A binder to this site on the DUF3565 domain-containing protein from Hyphomicrobiales faces a mixed chemical problem. Aliphatic and aromatic side chains lie among polar residues and backbone groups on strands and loops, and covering the former means displacing water from the latter. A nanobody was varied against this surface, with each variant built on the running best. All structures were computed, and the effect of each substitution was judged from the predicted interface rather than measured.

Target sequence: MWRLVVEAPFEEDIELAVIDDEGIHALIFPCQRLSGGWANALTGEMLEVHPTHWRAWKMQRCDACDLH

Starting nanobody: EVQLVESGGGLVQPGGSLRLSCAASGFTISNSHMAWFRQAPGKEREGVSGIDVSGGITYYADSVKGRFTISSDNAKNTVYLQMNSLRPEDTAVYYCARNEIYPYSPRSSKITTYWGKGTLVTVSS

Backbone model:
Amino acid sequence: MWRLVVEAPFEEDIELAVIDDEGIHALIFPCQRLSGGWANALTGEMLEVHPTHWRAWKMQRCDACDLH
Amino acid sequence: EVQLVESGGGLVQPGGSLRLSCAASGFTISNSHMAWFRQAPGKEREGVSGIDVSGGITYYADSVKGRFTISSDNAKNTVYLQMNSLRPEDTAVYYCARNEIYPYSPRSSKITTYWGKGTLVTVSS
């Protein structure tokens, strides 16, 4: 369920989207809300994006990149 | 001009393996975030795995973690999905995807997702 971006929690992995007349346009990587704006959760890089909606990120990060 | 071409799909028995490829053109994957999605008949498209290519940082849906491995080859500008221990529920069309963010103004942006045409994976006895 998509929620309004003003409700987005800080420092949690989330999915961000722009929802408009043409549909839902979501970023395909986990993001985070930070005090300075929105960041790519994987890299920490600030994003030049103006999302309208958010929802919880459902995928699991590589928790140690314990490669065998 | 941006194009993504998936390949490597096919029919495989449960427990089998397949390796999918996503050949990219019109951009260099080395500074991109790339992801695999899948869509089974009558279901919504769902995320499978993604990779931040420059950092090698990966993530997986719970349903595929431990069985699927995403990787990249910058020299070939290609992303791979190694699928092991395949199950019938993995049957779907698999898509490679890339975002692009276009900021129109200080307060607005457009998010474009580039999708390949997909490659069919069927897991059946």

Residues are numbered sequentially along each chain, without an antibody numbering scheme, and all substitutions are in the binder.

## Variant 1: R98L/I111R

In CDR3, R98 only grazed target I28, whereas I111 lay against target V18, H25, L27 and V49. R98L/I111R was predicted to impair binding severely. No reliable complex emerged, so the cause is uncertain, although placing a charged arginine in the largely nonpolar site of I111 was a plausible liability.

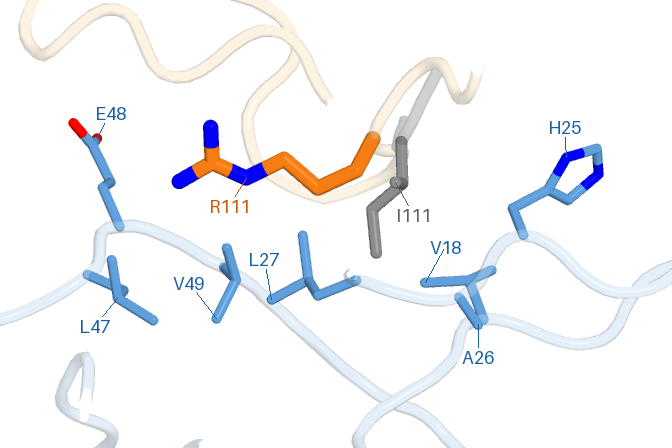
I111R is shown near target V18, H25, L27 and V49, with the old side chain gray, the new one orange and target residues blue. In every panel, a dashed line is a polar contact in that particular model; the description keeps to bonds found in a majority of the models.

## Variant 2: H33Y/I101P

H33Y/I101P replaced a CDR1 histidine touching target I28 and F29 and a CDR3 isoleucine touching target L27 and V49. Predicted affinity decreased relative to the start. Y33 kept the histidine's contacts and hydrogen-bonded to target N40, but P101 met only F29, and binder S109 and I111 lost their packing against V49. Proline may have disturbed the fit of CDR3.

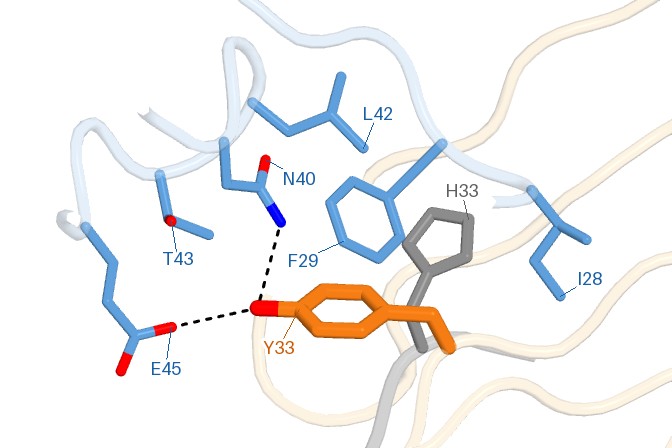
H33Y is shown with target I28, F29 and N40.

## Variant 3: Y59F/S109I

In CDR2, Y59 contacted target P30, L42, W57 and M59 and hydrogen-bonded to the I28 backbone. In CDR3, S109 touched target V49 and bonded to the H50 backbone. Y59F/S109I came out behind the start in the prediction. Both hydrogen bonds disappeared, although F59 kept its packing and I109 lay along target E48, V49 and H50. Binder I111 also left V18 and V49, which may have contributed.

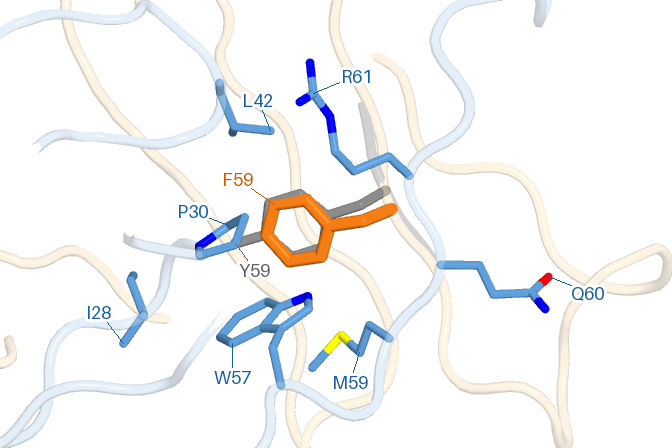
Y59F appears among target I28, P30, L42, W57 and M59.

## Variant 4: T58A/S108R

T58 in CDR2 paired backbone to backbone with target C62, while S108 in CDR3 scarcely reached target H50. T58A/S108R was predicted to improve binding and became the running best. Both positions behaved as before, but binder Y60 gained contact with target C65, and binder S109 with H50. The neighbouring residues may have settled more closely, though neither substitution could be credited alone.

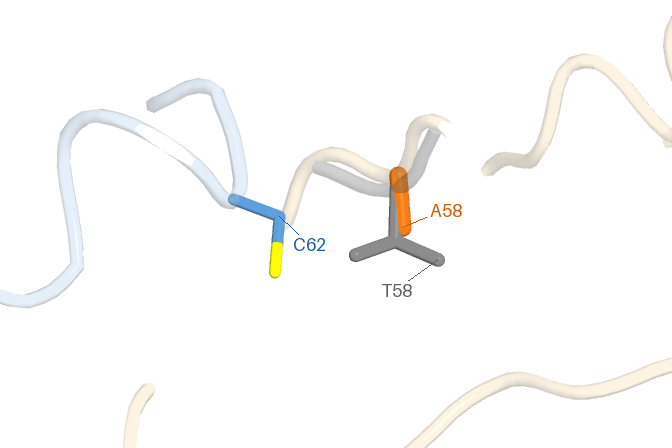
T58A is shown beside target C62.

## Variant 5: R98W

R98W put a neutral aromatic residue in place of the arginine that grazed target I28. Predicted affinity was essentially unchanged, and the substitution was not retained. Tryptophan was just as peripheral, apparently burying little more of the target.

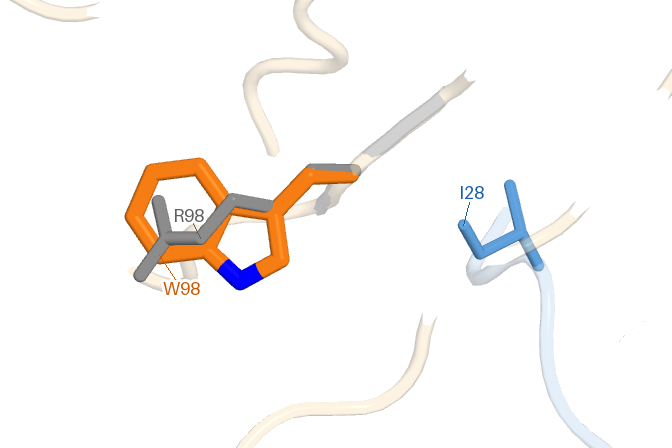
R98W is shown near target I28.

## Variant 6: A58L

A58L enlarged the residue whose backbone bonded to target C62. It came out behind the running best in the prediction. The bond persisted, and leucine now pressed against target D66. A bulky nonpolar group beside a carboxylate may have hindered its hydration without offering a polar partner.

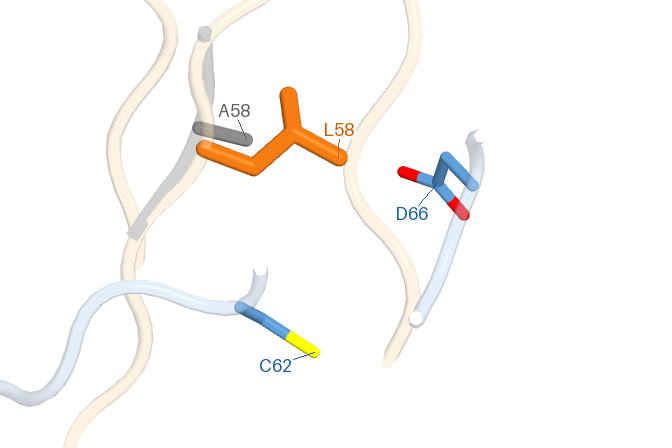
A58L appears with target C62 and D66.

## Variant 7: H33Y/Y59T/Y102T

Binder H33 touched target I28 and F29, and Y59 bonded to the I28 backbone while covering F29, P30, L42, W57 and M59. Y102 in CDR3 had no steady partner. With H33Y/Y59T/Y102T, predicted affinity increased, and all three were carried forward.

Y33 now spanned target I28, F29, P30 and L42, while T59 gave up the hydrogen bond and touched L42, M59 and Q60. Aromatic coverage of the target loop had passed from CDR2 to CDR1, suggesting that the smaller residue at 59 made room for the new tyrosine.

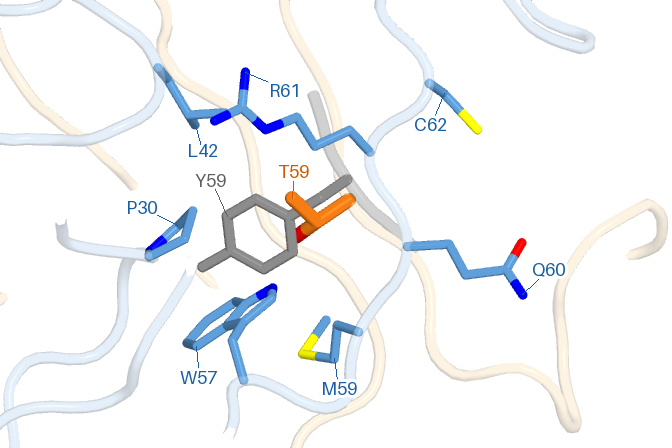
Y59T is shown among target P30, L42, W57, M59 and Q60.

## Variant 8: S109F

S109F replaced the serine that touched target V49 and H50 and bonded to the latter's backbone. The variant came out level in the prediction and was not kept. Phenylalanine lay against target E48 and H50, while binder R107 took over from P106 in making a backbone hydrogen bond to H50. Gains and losses may have cancelled.

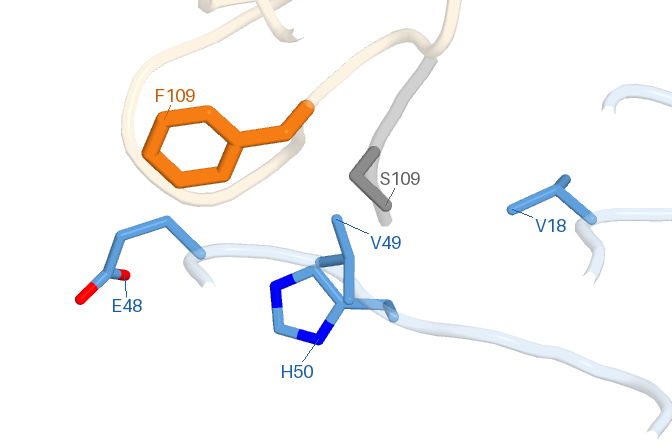
S109F appears beside target E48, V49 and H50.

## Variant 9: A97V/N99P/I101V/I111L

Within CDR3, A97 grazed target I28, N99 hydrogen-bonded to the backbone of target A26 and I28, and I101 and I111 shared target L27 and V49. A97V/N99P/I101V/I111L fell far behind in the prediction and gave no dependable binding geometry. Proline cannot donate hydrogen bonds and restricts the backbone, making N99P a reasonable suspect, but its effect was not isolated.

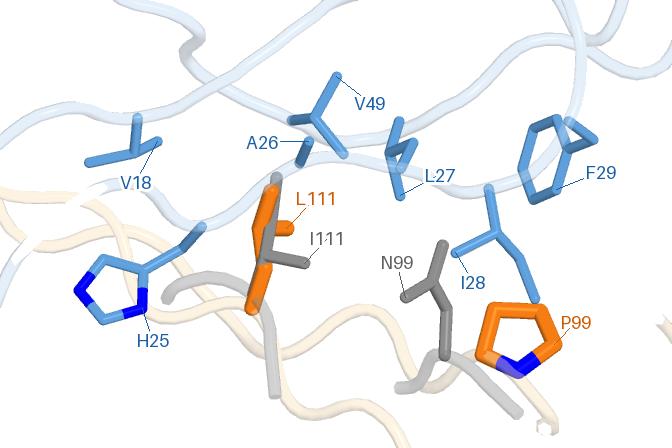
I111L and N99P are shown with target H25, A26, L27, I28 and V49.

## Variant 10: R107N

R107N removed a CDR3 charge that lay in marginal contact with target H50. Predicted affinity stayed about the same, and the running best kept arginine. Asparagine also barely reached H50, suggesting that this side chain mattered little.

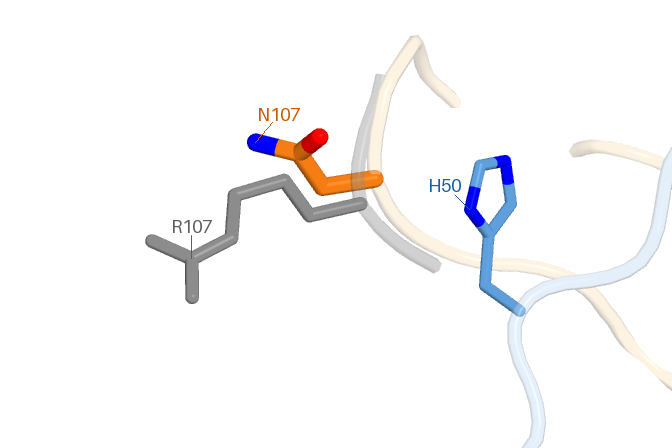
R107N is shown near target H50.

## Variant 11: Y33H/T59Y/P103G

Y33 covered target I28, F29, P30 and L42, T59 touched target L42, M59 and Q60, and P103 in CDR3 rested on target E48. Y33H/T59Y/P103G was predicted to impair binding. H33 and Y59 resumed their earlier contacts, G103 had no steady partner, and binder I101 lost target V49. This was consistent with tyrosine serving better at 33 than at 59, although glycine may also have loosened CDR3.

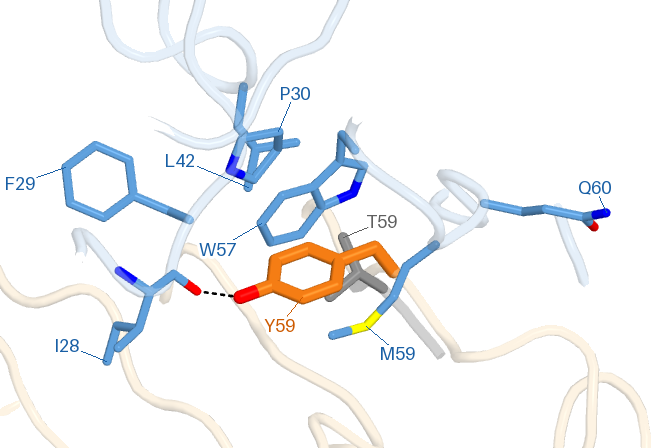
T59Y appears among target I28, F29, P30, L42, W57 and M59.

## Variant 12: R98W

R98W recurred, now in a binder carrying H33Y/Y59T/Y102T, where the arginine still only grazed target I28. It came out ahead in the prediction and became the running best. W98 remained marginal to I28, and binder T59 lost contact with target Q60. The contacts explained neither the gain nor why the same substitution had earlier been neutral.

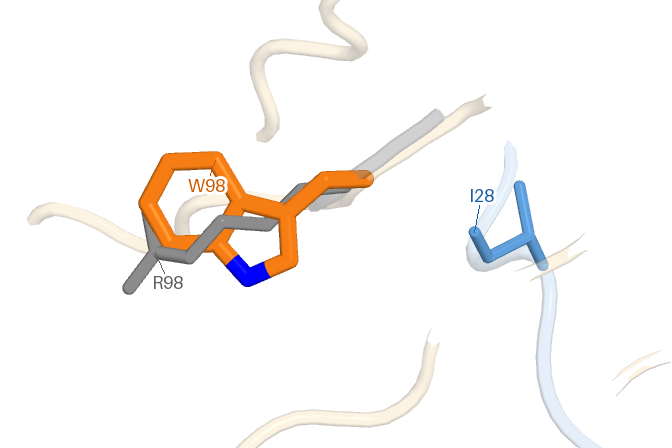
R98W is shown beside target I28.

## Variant 13: Y33M/N99V

Y33M/N99V replaced the ring over target I28, F29, P30 and L42 and the amide bonded to the backbone of target A26 and I28. Predicted affinity decreased. M33 reached only F29 and L42, while V99 touched I28 without either hydrogen bond. Reduced coverage and unpartnered backbone groups could both have contributed.

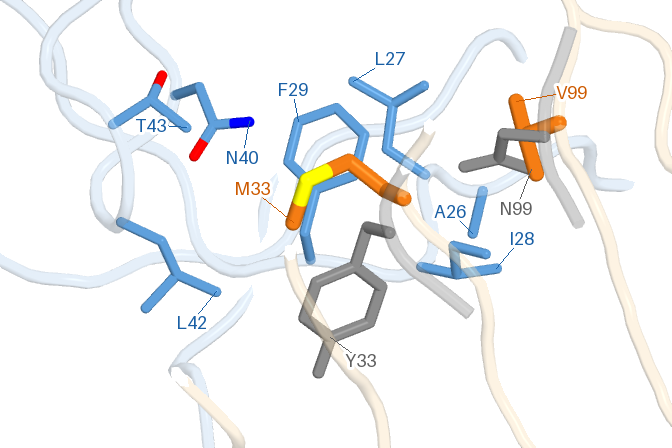
Y33M and N99V appear with target A26, I28, F29 and L42.

## Variant 14: Y33I/I57L/I111H

Y33 lay across the target loop around F29, I57 in CDR2 touched target L42, and I111 contacted target H25, L27 and V49. Y33I/I57L/I111H was predicted to impair binding greatly. L57 kept L42, but I33 lost I28 and P30. H111 bonded to the H25 backbone yet left V49, and binder I101 lost L27. The new polar interaction apparently could not offset poorer packing in both regions.

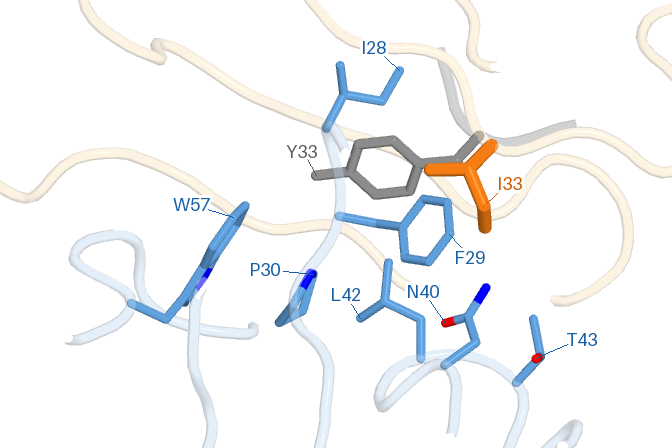
Y33I is shown with target I28, F29, P30 and L42.

## Variant 15: A35V/G50W/S109E/I111P

A35 in CDR1 and G50 in CDR2 lightly touched target I28 and M59, respectively. S109 by now bonded to the target E48 backbone, and I111 covered target H25, L27 and V49. With A35V/G50W/S109E/I111P, predicted affinity decreased sharply. The binder could not be placed with confidence, so crowding by tryptophan, repulsion near E48 and distortion by proline all remained conjectures.

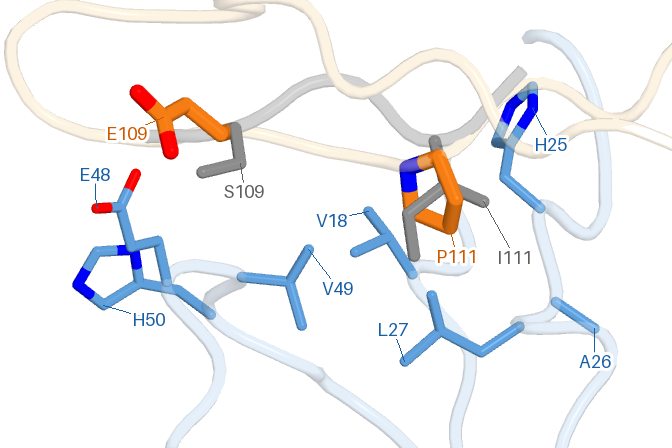
I111P and S109E appear near target H25, L27, E48 and V49.

## Variant 16: D52Q/I57V/Y104R/T113I

In CDR2, D52 and I57 both contacted target L42. In CDR3, Y104 had no steady partner and T113 brushed target A26 and I28. D52Q/I57V/Y104R/T113I was predicted to improve binding and became the running best.

Q52 hydrogen-bonded to target N40 and lay against L42 and T43, while I113 packed against I28. V57 made only slight contacts and R104 no steady ones. The longer, neutral amide at 52 and the added nonpolar surface at 113 were plausible contributors, though neither was tested alone.

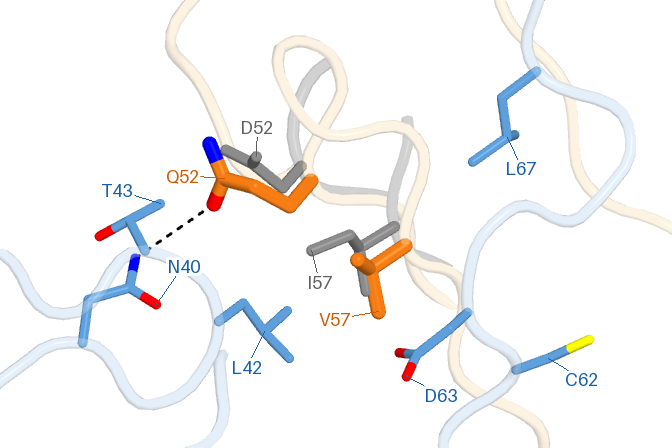
D52Q and I57V are shown with target N40, L42, T43 and C62.

## Variant 17: Y33D/G56Q/T59F

Y33 still covered target I28, F29, P30 and L42, G56 in CDR2 had no steady contact, and T59 touched target W57 and M59. Y33D/G56Q/T59F came out far behind in the prediction. D33 kept only F29 and bonded to target N40, while binder Q52 lost its own bond to N40. Q56 stayed free, and F59 added P30 and L42. That packing seemingly could not compensate for exchanging a ring for a charge on a nonpolar patch.

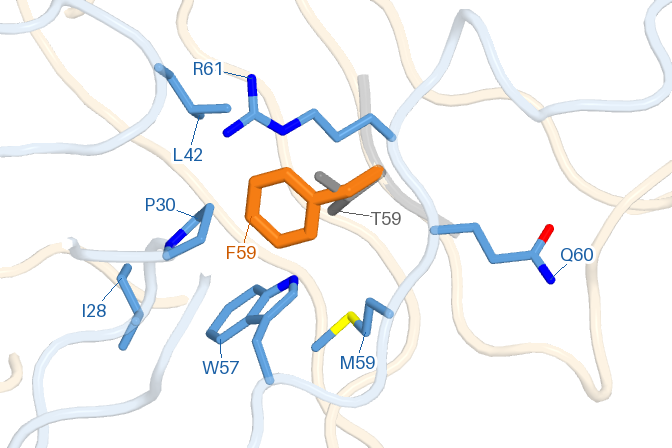
T59F appears among target P30, L42, W57 and M59.

## Variant 18: Y33A/G56A

Y33A/G56A removed the ring covering target I28, F29, P30 and L42 and added a methyl group at the unengaged position 56. Predicted affinity decreased. A33 touched only F29, and A56 barely reached target L67. Binder T59 picked up P30, but probably replaced too little of the tyrosine's packing.

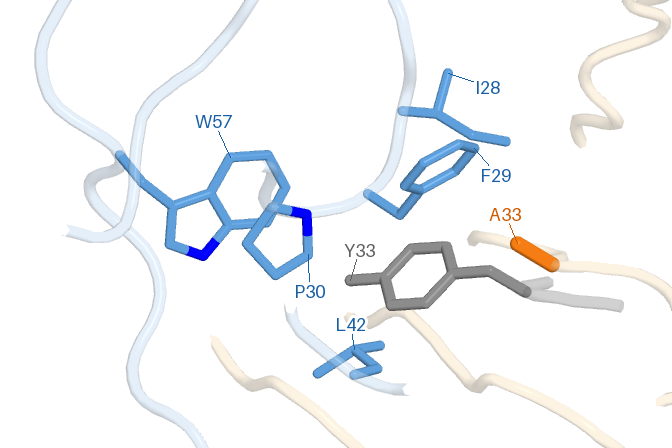
Y33A is shown with target I28, F29, P30 and L42.

## The resulting design and the preferences of the site

Variant 16 was the best overall, with predicted affinity far above that of the start and a confidently modelled interface. It carried H33Y/D52Q/I57V/T58A/Y59T/R98W/Y102T/Y104R/S108R/T113I.

Final nanobody: EVQLVESGGGLVQPGGSLRLSCAASGFTISNSYMAWFRQAPGKEREGVSGIQVSGGVATYADSVKGRFTISSDNAKNTVYLQMNSLRPEDTAVYYCAWNEITPRSPRRSKITIYWGKGTLVTVSS

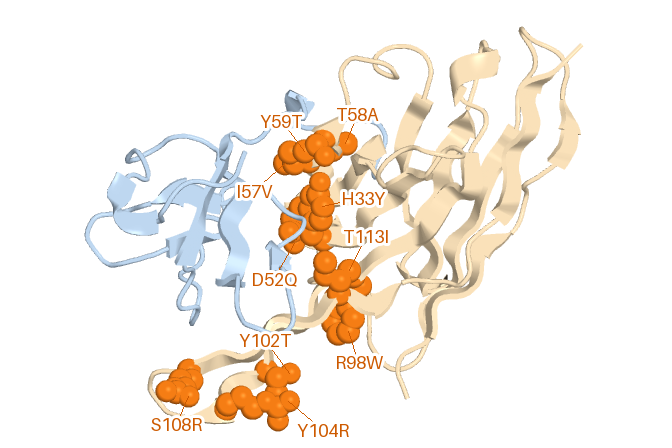
The final complex is shown with the target pale blue, the binder pale orange and side chains that differ from the start as orange spheres.

The predictions favored nonpolar coverage of two neighbouring regions. Tyrosine at binder position 33, accompanied by the smaller threonine at 59, covered target I28, F29, P30 and L42, with binder F37 and I113 also meeting I28. Isoleucines at 101 and 111 covered target L27 and V49. Around this packing, the favored design used neutral amides, N99 for the target backbone at A26 and I28 and Q52 for target N40, while binder A58 and Y60 paired backbones with target C62 and Q60. Tryptophan at 98 helped in only one background, and positions 107 and 109 each tolerated a single substitution.

The predictions disfavored leucine at 58 and variants that removed the tyrosine at 33 or the amide at 99, placed charged or polar residues at 111, or introduced proline at 99, 101 or 111. Apart from A58L, these cautions rest on combined substitutions, so the share of each position remains an inference.